Biochemist: The target is the flagellar protein FliS from Chloroflexota.

Target sequence: MASVTELYQSNAALTASPLVRLLTVYDYALSACRQERLEELGKALRVLRESLDFTYPIAYQLAAIYQWCGELGRKGSFAEAGRLLRELRDAWAMAGRALNASSSVSGEEPYRRPLQRVHAMV

Starting minibinder: NEVEFEIEIGKGRMRFTFPSKDGSLTIEIKSEEGEDEENLFDAEEALEVLKREKEEAIKNGDAFLAFNITIAMLLVRKDAAEQEEKKNQ

Co-folded model of the target and the binder:
């Protein structure tokens, strides 16, 4: 785990690329819900599901929620699917901001210490 | 220290174990046991408990805990929606 800890620190420092990419997929899914485009919603949900690392237990819970959003879309309940995805997106964005704030890049070793408890996502 | 995220939703009980800044937080929500009546899980009560714990996590600056509680709340809503569909079948 020590060598993996350095890798997690780099990734979980939430370089703008990994978190921004994830949030971009959520925003695409939300647009599909607003436009009631089932095929586009399905594509976004597939990307979200494929991004999951199932060696972590929370990935199964996220997969179940993504499946539910797809079922809602197939029933025409795009507004409800969108609400669920918005809550997830905002939760990710908040977690990303908190990680940056706790890491504080004021000249110390910013990303190595706060990231040792990276949860099982991404 | 890694604390595993665990969720158990079952007959008359929901149990959530979350990693937190100081170790772990376990939330268990049980339906009230009544004489000779089926105990129904009250999703609204579970959501209120989880909401309070999420607000506390945010106040304490524990973003991972708040995120994990959000996931748990969505699963409670999913379970409630599935139970409503079963009643209408």
């Amino acid at each position: 785990m020590a060598s993996v800890t350095e890798l997690y620190q780099s990734n979980a420092a939430l370089t703008a690329s990994p978190l921004v990419r994830l949030l971009t997929v959520y925003d695409y899914a939300l647009s599909a819900c607003r436009q009631e485009r089932l095929e586009e919603l399905g594509k976004a949900l597939r990307v979200l599901r494929e991004s999951l690392d199932f060696t972590y237990p929370i990935a199964y819970q996220l997969a179940a929620i993504y499946q539910w959003c797809g079922e809602l879309g197939r029933k025409g309940s795009f507004a409800e699917a969108g609400r669920l995805l918005r809550e997830l997106r905002d939760a990710w964005a908040m977690a990303g901001r908190a990680l940056n704030a706790s890491s504080s890049v004021s000249g110390e070793e910013p990303y190595r210490r706060p990231l040792q408890r990276v949860h099982a996502m991404v | 220290n890694e604390v595993e995220f665990e969720i158990e939703i079952g007959k008359g009980r929901m149990r959530f174990t979350f990693p937190s800044k100081d170790g772990s937080l376990t939330i268990e929500i049980k339906s009230e046991e009544g004489e000779d009546e089926e105990n129904l899980f009250d999703a609204e009560e579970a959501l209120e408990v989880l909401k309070r714990e999420k607000e506390e996590a945010i106040k304490n600056g524990d973003a991972f805990l708040a995120f994990n509680i959000t996931i748990a709340m969505l699963l409670v809503r999913k379970d409630a929606a599935e139970q409503e569909e079963k009643k209408n079948q």

Every structure and binding outcome here is computed, and none is measured. What happens with glutamate in place of the binder's Lys30?

Structural biologist: Lys30, on the third strand, has no consistent target contact. Computed binding is about unchanged, so the parent sequence stays. Glu30 lies against target His119 and forms backbone hydrogen bonds with Ala120 and Val122, while binder Glu28 pairs with target Arg117. Contacts with this tail apparently add little.

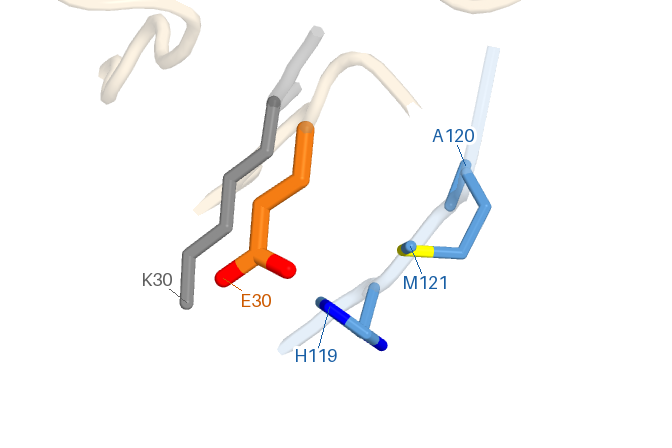
Glutamate (orange) in place of binder Lys30 (gray), with target His119, Ala120 and Met121 in blue. The close-ups each come from a single predicted structure, whose polar contacts are dashed; the text follows the consensus of the predictions, so the two can differ.

Biochemist: What about phenylalanine in place of Glu2, glutamate in place of Lys21, tyrosine in place of Phe64 and phenylalanine in place of Leu74?

Structural biologist: The first two are loop residues without steady target partners. On the second helix, Phe64 touches target Leu99, and Leu74 meets Ile65, Glu87 and Leu88. This mutant is predicted to bind worse. Phe74 keeps those neighbours, but Tyr64 only grazes Leu99, and binder Leu75 loses target Ile65. Added bulk may displace the helix, though no single mutation can be blamed.

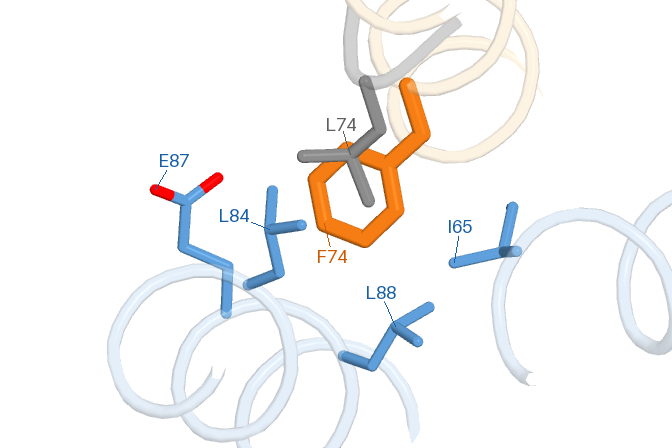
Phenylalanine in place of binder Leu74, beside target Ile65, Leu84, Glu87 and Leu88.

Biochemist: And valine in place of Phe64, lysine in place of Ala66, methionine in place of Phe67 and glutamate in place of Lys78?

Structural biologist: Ala66 has no regular partner, but Phe64 rests on target Leu99, Phe67 on Ala91 and Trp92, and Lys78 on Trp68. Computed binding goes down sharply. No reliable pose emerges, so I can only suspect that removing both rings strips away important hydrophobic packing.

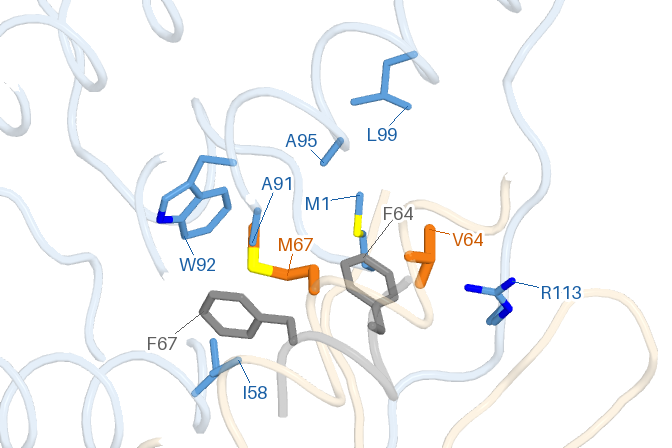
Methionine in place of binder Phe67 and valine in place of Phe64, near target Ala91, Trp92, Ala95 and Leu99.

Biochemist: What does tryptophan in place of Phe67 do alone?

Structural biologist: It replaces the ring lying on target Ala91 and Trp92, and is predicted to impair binding. Trp67 keeps both and also reaches target Ile58 and Leu62, but binder Phe64 comes off target Leu99. The larger ring seems to gain contacts at its neighbour's expense.

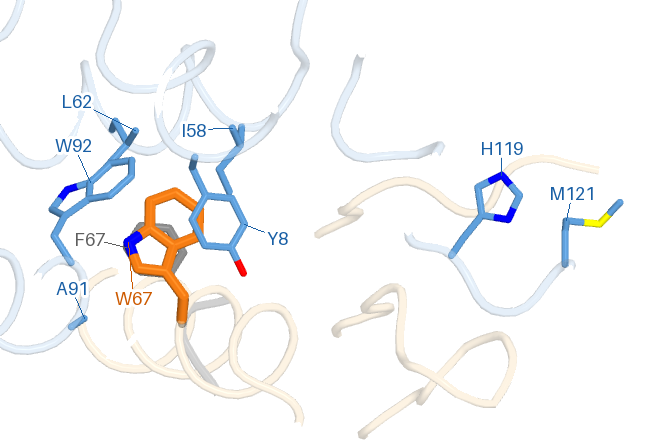
Tryptophan in place of binder Phe67, among target Ile58, Leu62, Ala91 and Trp92.

Biochemist: Suppose we have leucine in place of Ile7, lysine in place of both Leu74 and Arg77, and glycine in place of Ala81.

Structural biologist: Ile7 brushes target Gln61, and Ala81 brushes Trp68. Leu74 sits against target Ile65, Glu87 and Leu88, while Arg77 lies on Trp68 and forms a salt bridge with Glu87, despite the target's similarly charged Arg83 nearby. The combination is predicted to destabilize the complex severely, and leaves no trustworthy pose. Burying a charge at position 74 is a plausible cause, and glycine may also loosen the helix.

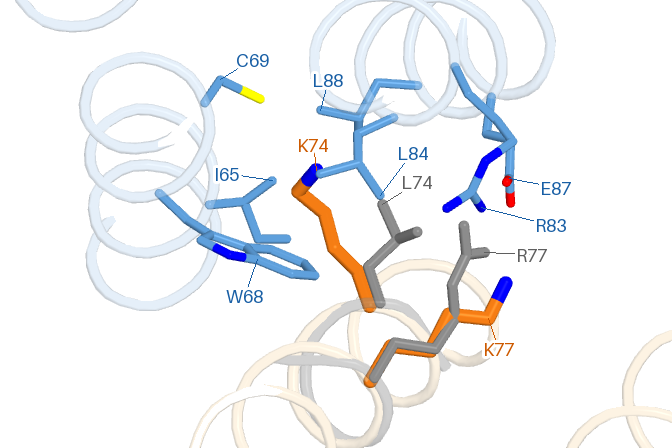
Lysine in place of binder Leu74 and Arg77, overlaid on the earlier pose near target Ile65, Trp68, Glu87 and Leu88.

Biochemist: How about aspartate in place of both Val3 and Leu40, isoleucine in place of Phe5 and leucine in place of Asp79?

Structural biologist: Only Phe5, in a loop, consistently touches the target, at Ile58 and Gln61. The mutant is predicted to bind about as well as the parent sequence, which stays. Ile5 loses Gln61 but holds Ile58, so a smaller hydrophobic side chain may suffice.

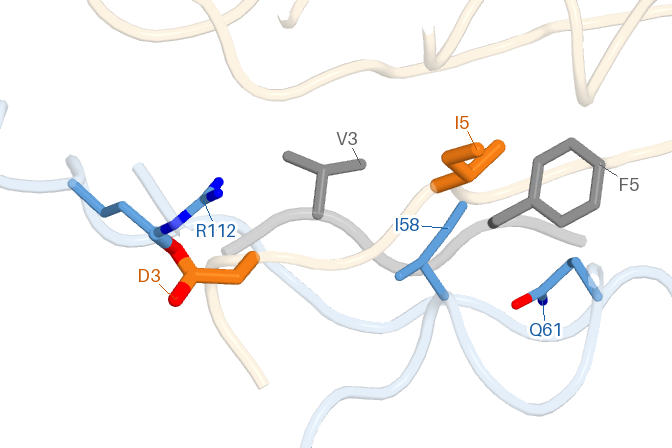
Isoleucine in place of binder Phe5 and aspartate in place of Val3, with target Ile58, Gln61 and Arg112.

Biochemist: And tryptophan in place of Phe64?

Structural biologist: Phe64 leans on target Leu99. Computed binding holds roughly level, and the mutation is not kept. Trp64 retains Leu99 and adds target Trp92, suggesting room for a bigger ring but little need for one.

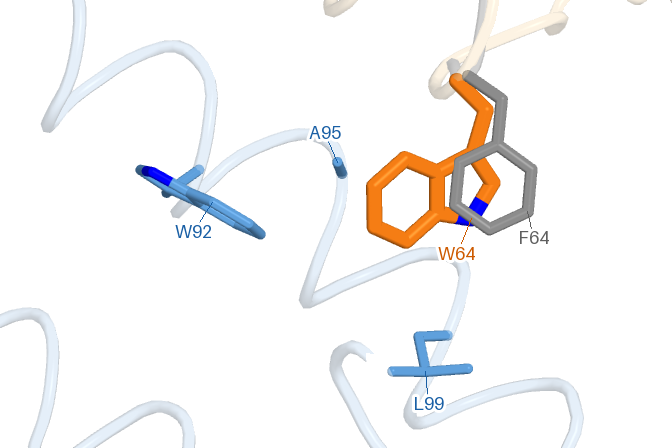
Tryptophan in place of binder Phe64, beside target Trp92, Ala95 and Leu99.

Biochemist: What of proline in place of Phe67, alanine in place of Leu74, threonine in place of Arg77 and glycine in place of Ala81?

Structural biologist: Together, those second-helix residues cover target Ile65, Trp68, Glu87, Leu88, Ala91 and Trp92. By the model, this mutant is far less likely to bind. Pro67 still meets Ala91 and Trp92, but Ala74 keeps only Ile65, and Thr77 trades Trp68 and the salt bridge for target Leu84. A new bridge from binder Lys54 to target Glu87 does not compensate. Smaller side chains probably underfill the interface, while proline and glycine may disrupt the helix.

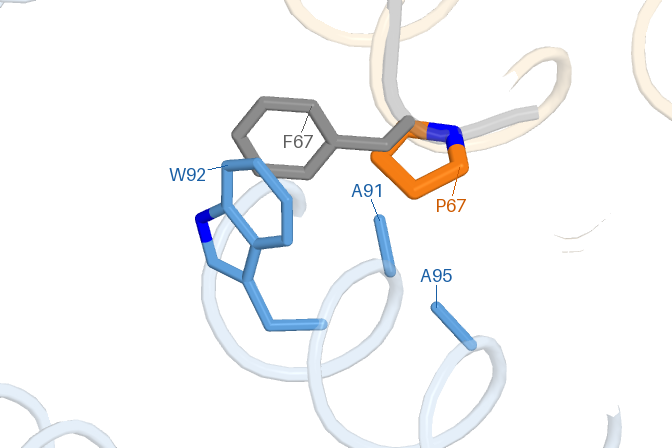
Proline in place of binder Phe67, facing target Ala91, Trp92 and Ala95.

Biochemist: Take tyrosine in place of both Asn1 and Lys78, leucine in place of Phe67 and histidine in place of Arg77.

Structural biologist: Asn1 has no steady partner. Phe67 contacts target Ala91 and Trp92, both basic residues touch target Trp68, and Arg77 pairs with Glu87. Computed binding goes down steeply. The replacements keep those packing partners, and Tyr1 skims target Leu99, but the salt bridge disappears. That loss and the smaller side chain at position 67 could both contribute.

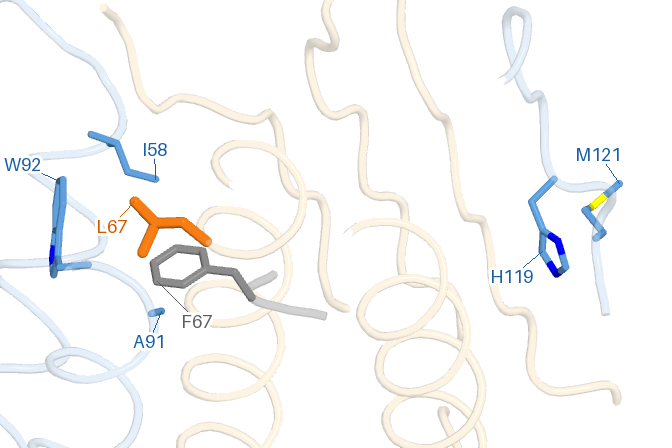
Leucine in place of binder Phe67, near target Ile58, Ala91 and Trp92.

Biochemist: What about tyrosine in place of Ile7?

Structural biologist: Ile7, on the first strand, only just reaches target Gln61. The mutation is predicted to leave binding much the same, and is not kept. Tyr7 lies more fully against Gln61, but covering this polar side chain apparently offers little.

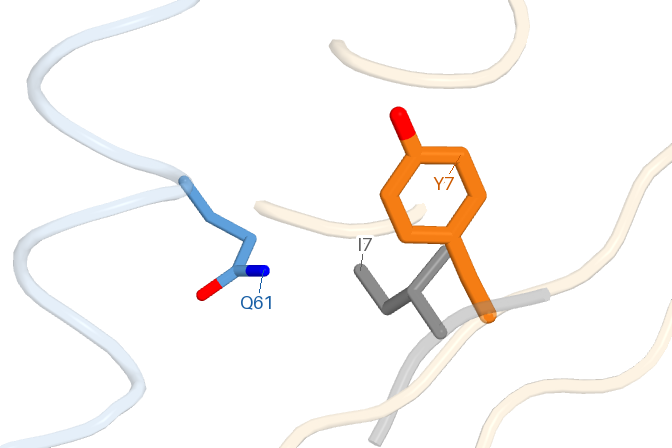
Tyrosine in place of binder Ile7, next to target Gln61.

Biochemist: And valine in place of Leu75?

Structural biologist: Leu75, on the second helix, contacts target Gln61 and Ile65. Valine is predicted to improve binding, and this mutant becomes the parent sequence. Val75 keeps only Gln61, and the pose shifts. Perhaps the shorter side chain lets the helix settle more comfortably.

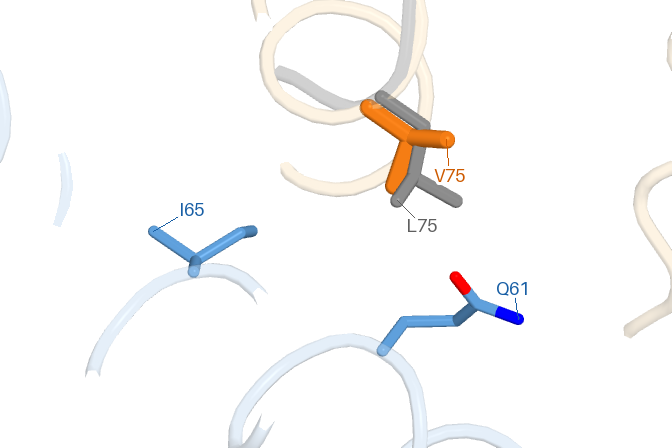
Valine in place of binder Leu75, beside target Gln61 and Ile65.

Biochemist: What follows from isoleucine in place of Glu4, tryptophan in place of Gly23, arginine in place of Ser24 and glutamine in place of Thr26?

Structural biologist: Glu4 grazes target Pro57, and the others, in or just before the third strand, make no lasting contact. The mutant is predicted to bind worse. It docks differently, with Trp23 on target Ala95, and Arg24 against target Tyr56 and Pro57 while hydrogen bonding to the Thr55 backbone. These large side chains may draw the binder out of a better arrangement.

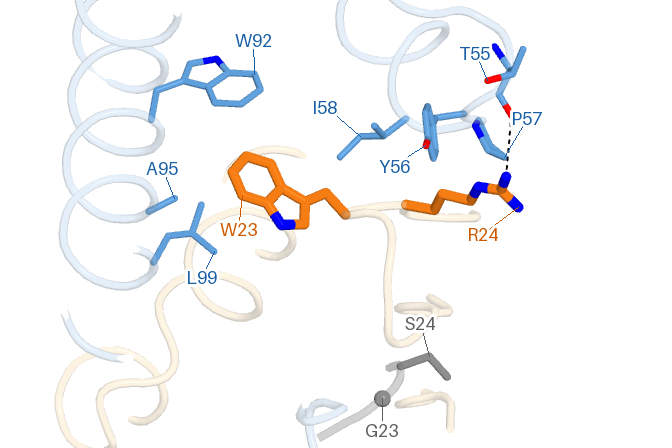
Tryptophan in place of binder Gly23 and arginine in place of Ser24, with target Thr55, Tyr56, Pro57 and Ala95.

Biochemist: How about lysine in place of Gly10, glutamate in place of both Ser24 and Asn60, and tyrosine in place of Asn68?

Structural biologist: Of these, only Asn68 on the second helix has a steady partner, target Ile58. The set is predicted to stabilize the complex, and all four mutations join the parent sequence. Tyr68 stays on Ile58, while binder Ala63 gains target Met94 and binder Phe64 gains target Ala95. A ring may suit isoleucine better than an amide does, but the other three mutations could help without touching the target.

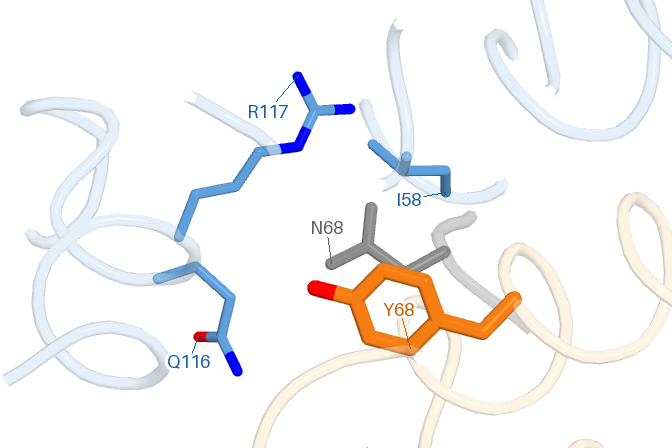
Tyrosine in place of binder Asn68, with target Ile58, Gln116 and Arg117.

Biochemist: What happens with leucine in place of Val75, restoring the original residue?

Structural biologist: Val75 touches target Gln61. With leucine, computed binding goes down, so valine stays. Binder Leu75 and Ile71 both regain target Ile65, and binder Glu32 meets target Val122. These extra contacts do not explain the drop, but the predicted preference for valine now holds in two backgrounds.

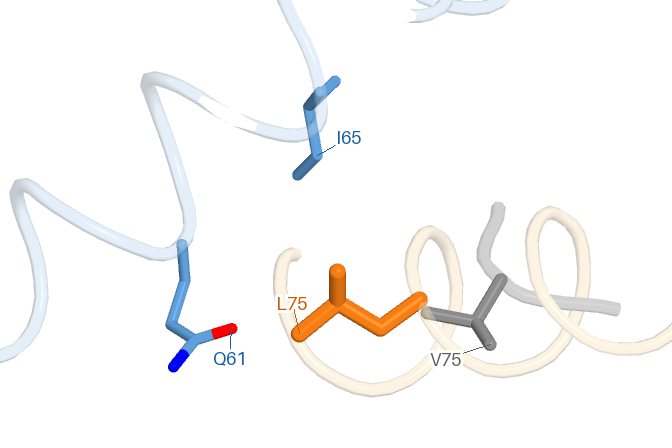
Leucine in place of binder Val75, beside target Gln61 and Ile65.

Biochemist: And serine in place of Gly23?

Structural biologist: This loop glycine has no regular target contact. The mutant is less likely to bind, by the model. Ser23 finds no partner either, though the pose shifts and binder Glu4 settles on target Pro57. The contacts give no clear reason; the loop may need backbone angles that glycine adopts more easily.

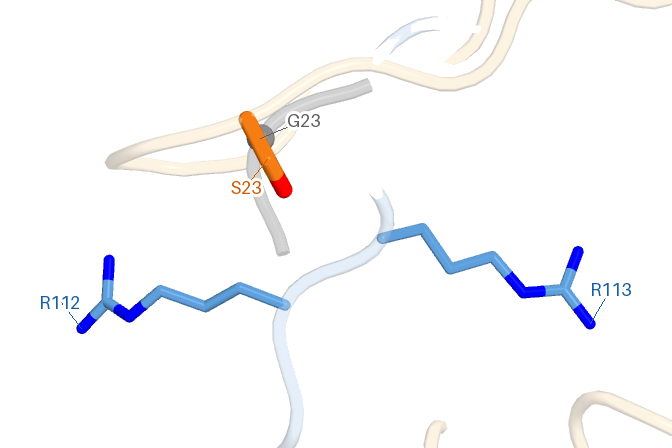
Serine in place of binder Gly23, with target Arg112 and Arg113.

Biochemist: What about lysine in place of Glu45?

Structural biologist: Glu45, on the first helix, lacks a consistent target partner. Computed binding hardly moves, so the parent sequence stays. Lys45 brushes target Met121 and Val122, probably too lightly to matter.

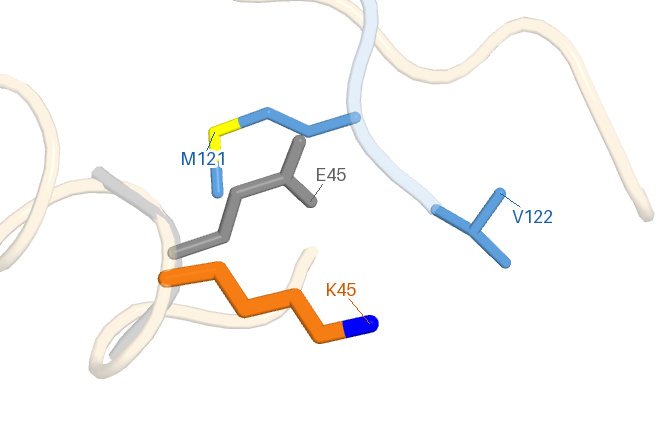
Lysine in place of binder Glu45, near target Met121 and Val122.

Biochemist: Which design comes out best overall?

Structural biologist: The one with lysine in place of Gly10, glutamate in place of Ser24 and Asn60, tyrosine in place of Asn68 and valine in place of Leu75. It is predicted to bind better than the start, with a confidently modelled interface.

Final sequence: NEVEFEIEIKKGRMRFTFPSKDGELTIEIKSEEGEDEENLFDAEEALEVLKREKEEAIKEGDAFLAFYITIAMLVVRKDAAEQEEKKNQ

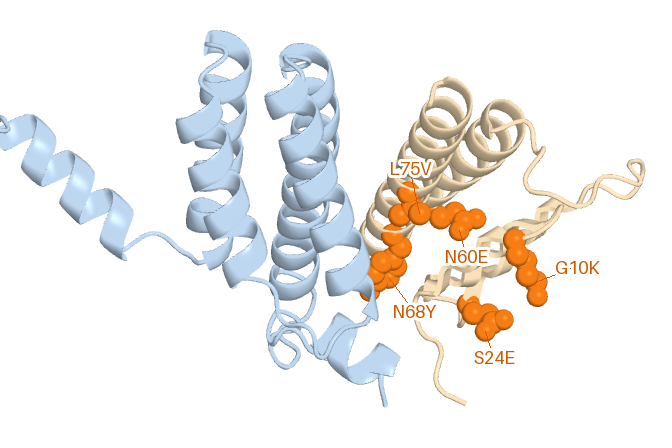
The final complex, with the target pale blue, the binder pale orange and side chains that differ from the start as orange spheres.

Biochemist: So what does this target want from a binder?

Structural biologist: The predictions favor a largely hydrophobic helix face laid across the target's helices. Binder position 64 suits phenylalanine or tryptophan against target Leu99, while position 67 prefers phenylalanine against target Ala91 and Trp92. Binder Phe5, Tyr68 and Ile71 gather around target Ile58. Binder Ile58 and Ala63 cover target Met94, and binder Thr70 meets target Ala91.

Further along, the predictions favor binder Leu74 against target Ile65 and Leu88, and the compact Val75 against target Gln61. Long basic side chains suit the end of this face, where binder Arg77 and Lys78 lie on target Trp68 and Arg77 pairs with target Glu87. The evidence for binder positions 5, 68, 74, 77 and 78 comes only from combined mutations.

The predictions argue against extra bulk at binder positions 67 and 75 and against replacing Gly23. Less directly, they discourage a charge at position 74, losing the salt bridge, and proline or glycine within the helix. Added contacts alone, including those with the target's tail, are a poor guide to computed binding.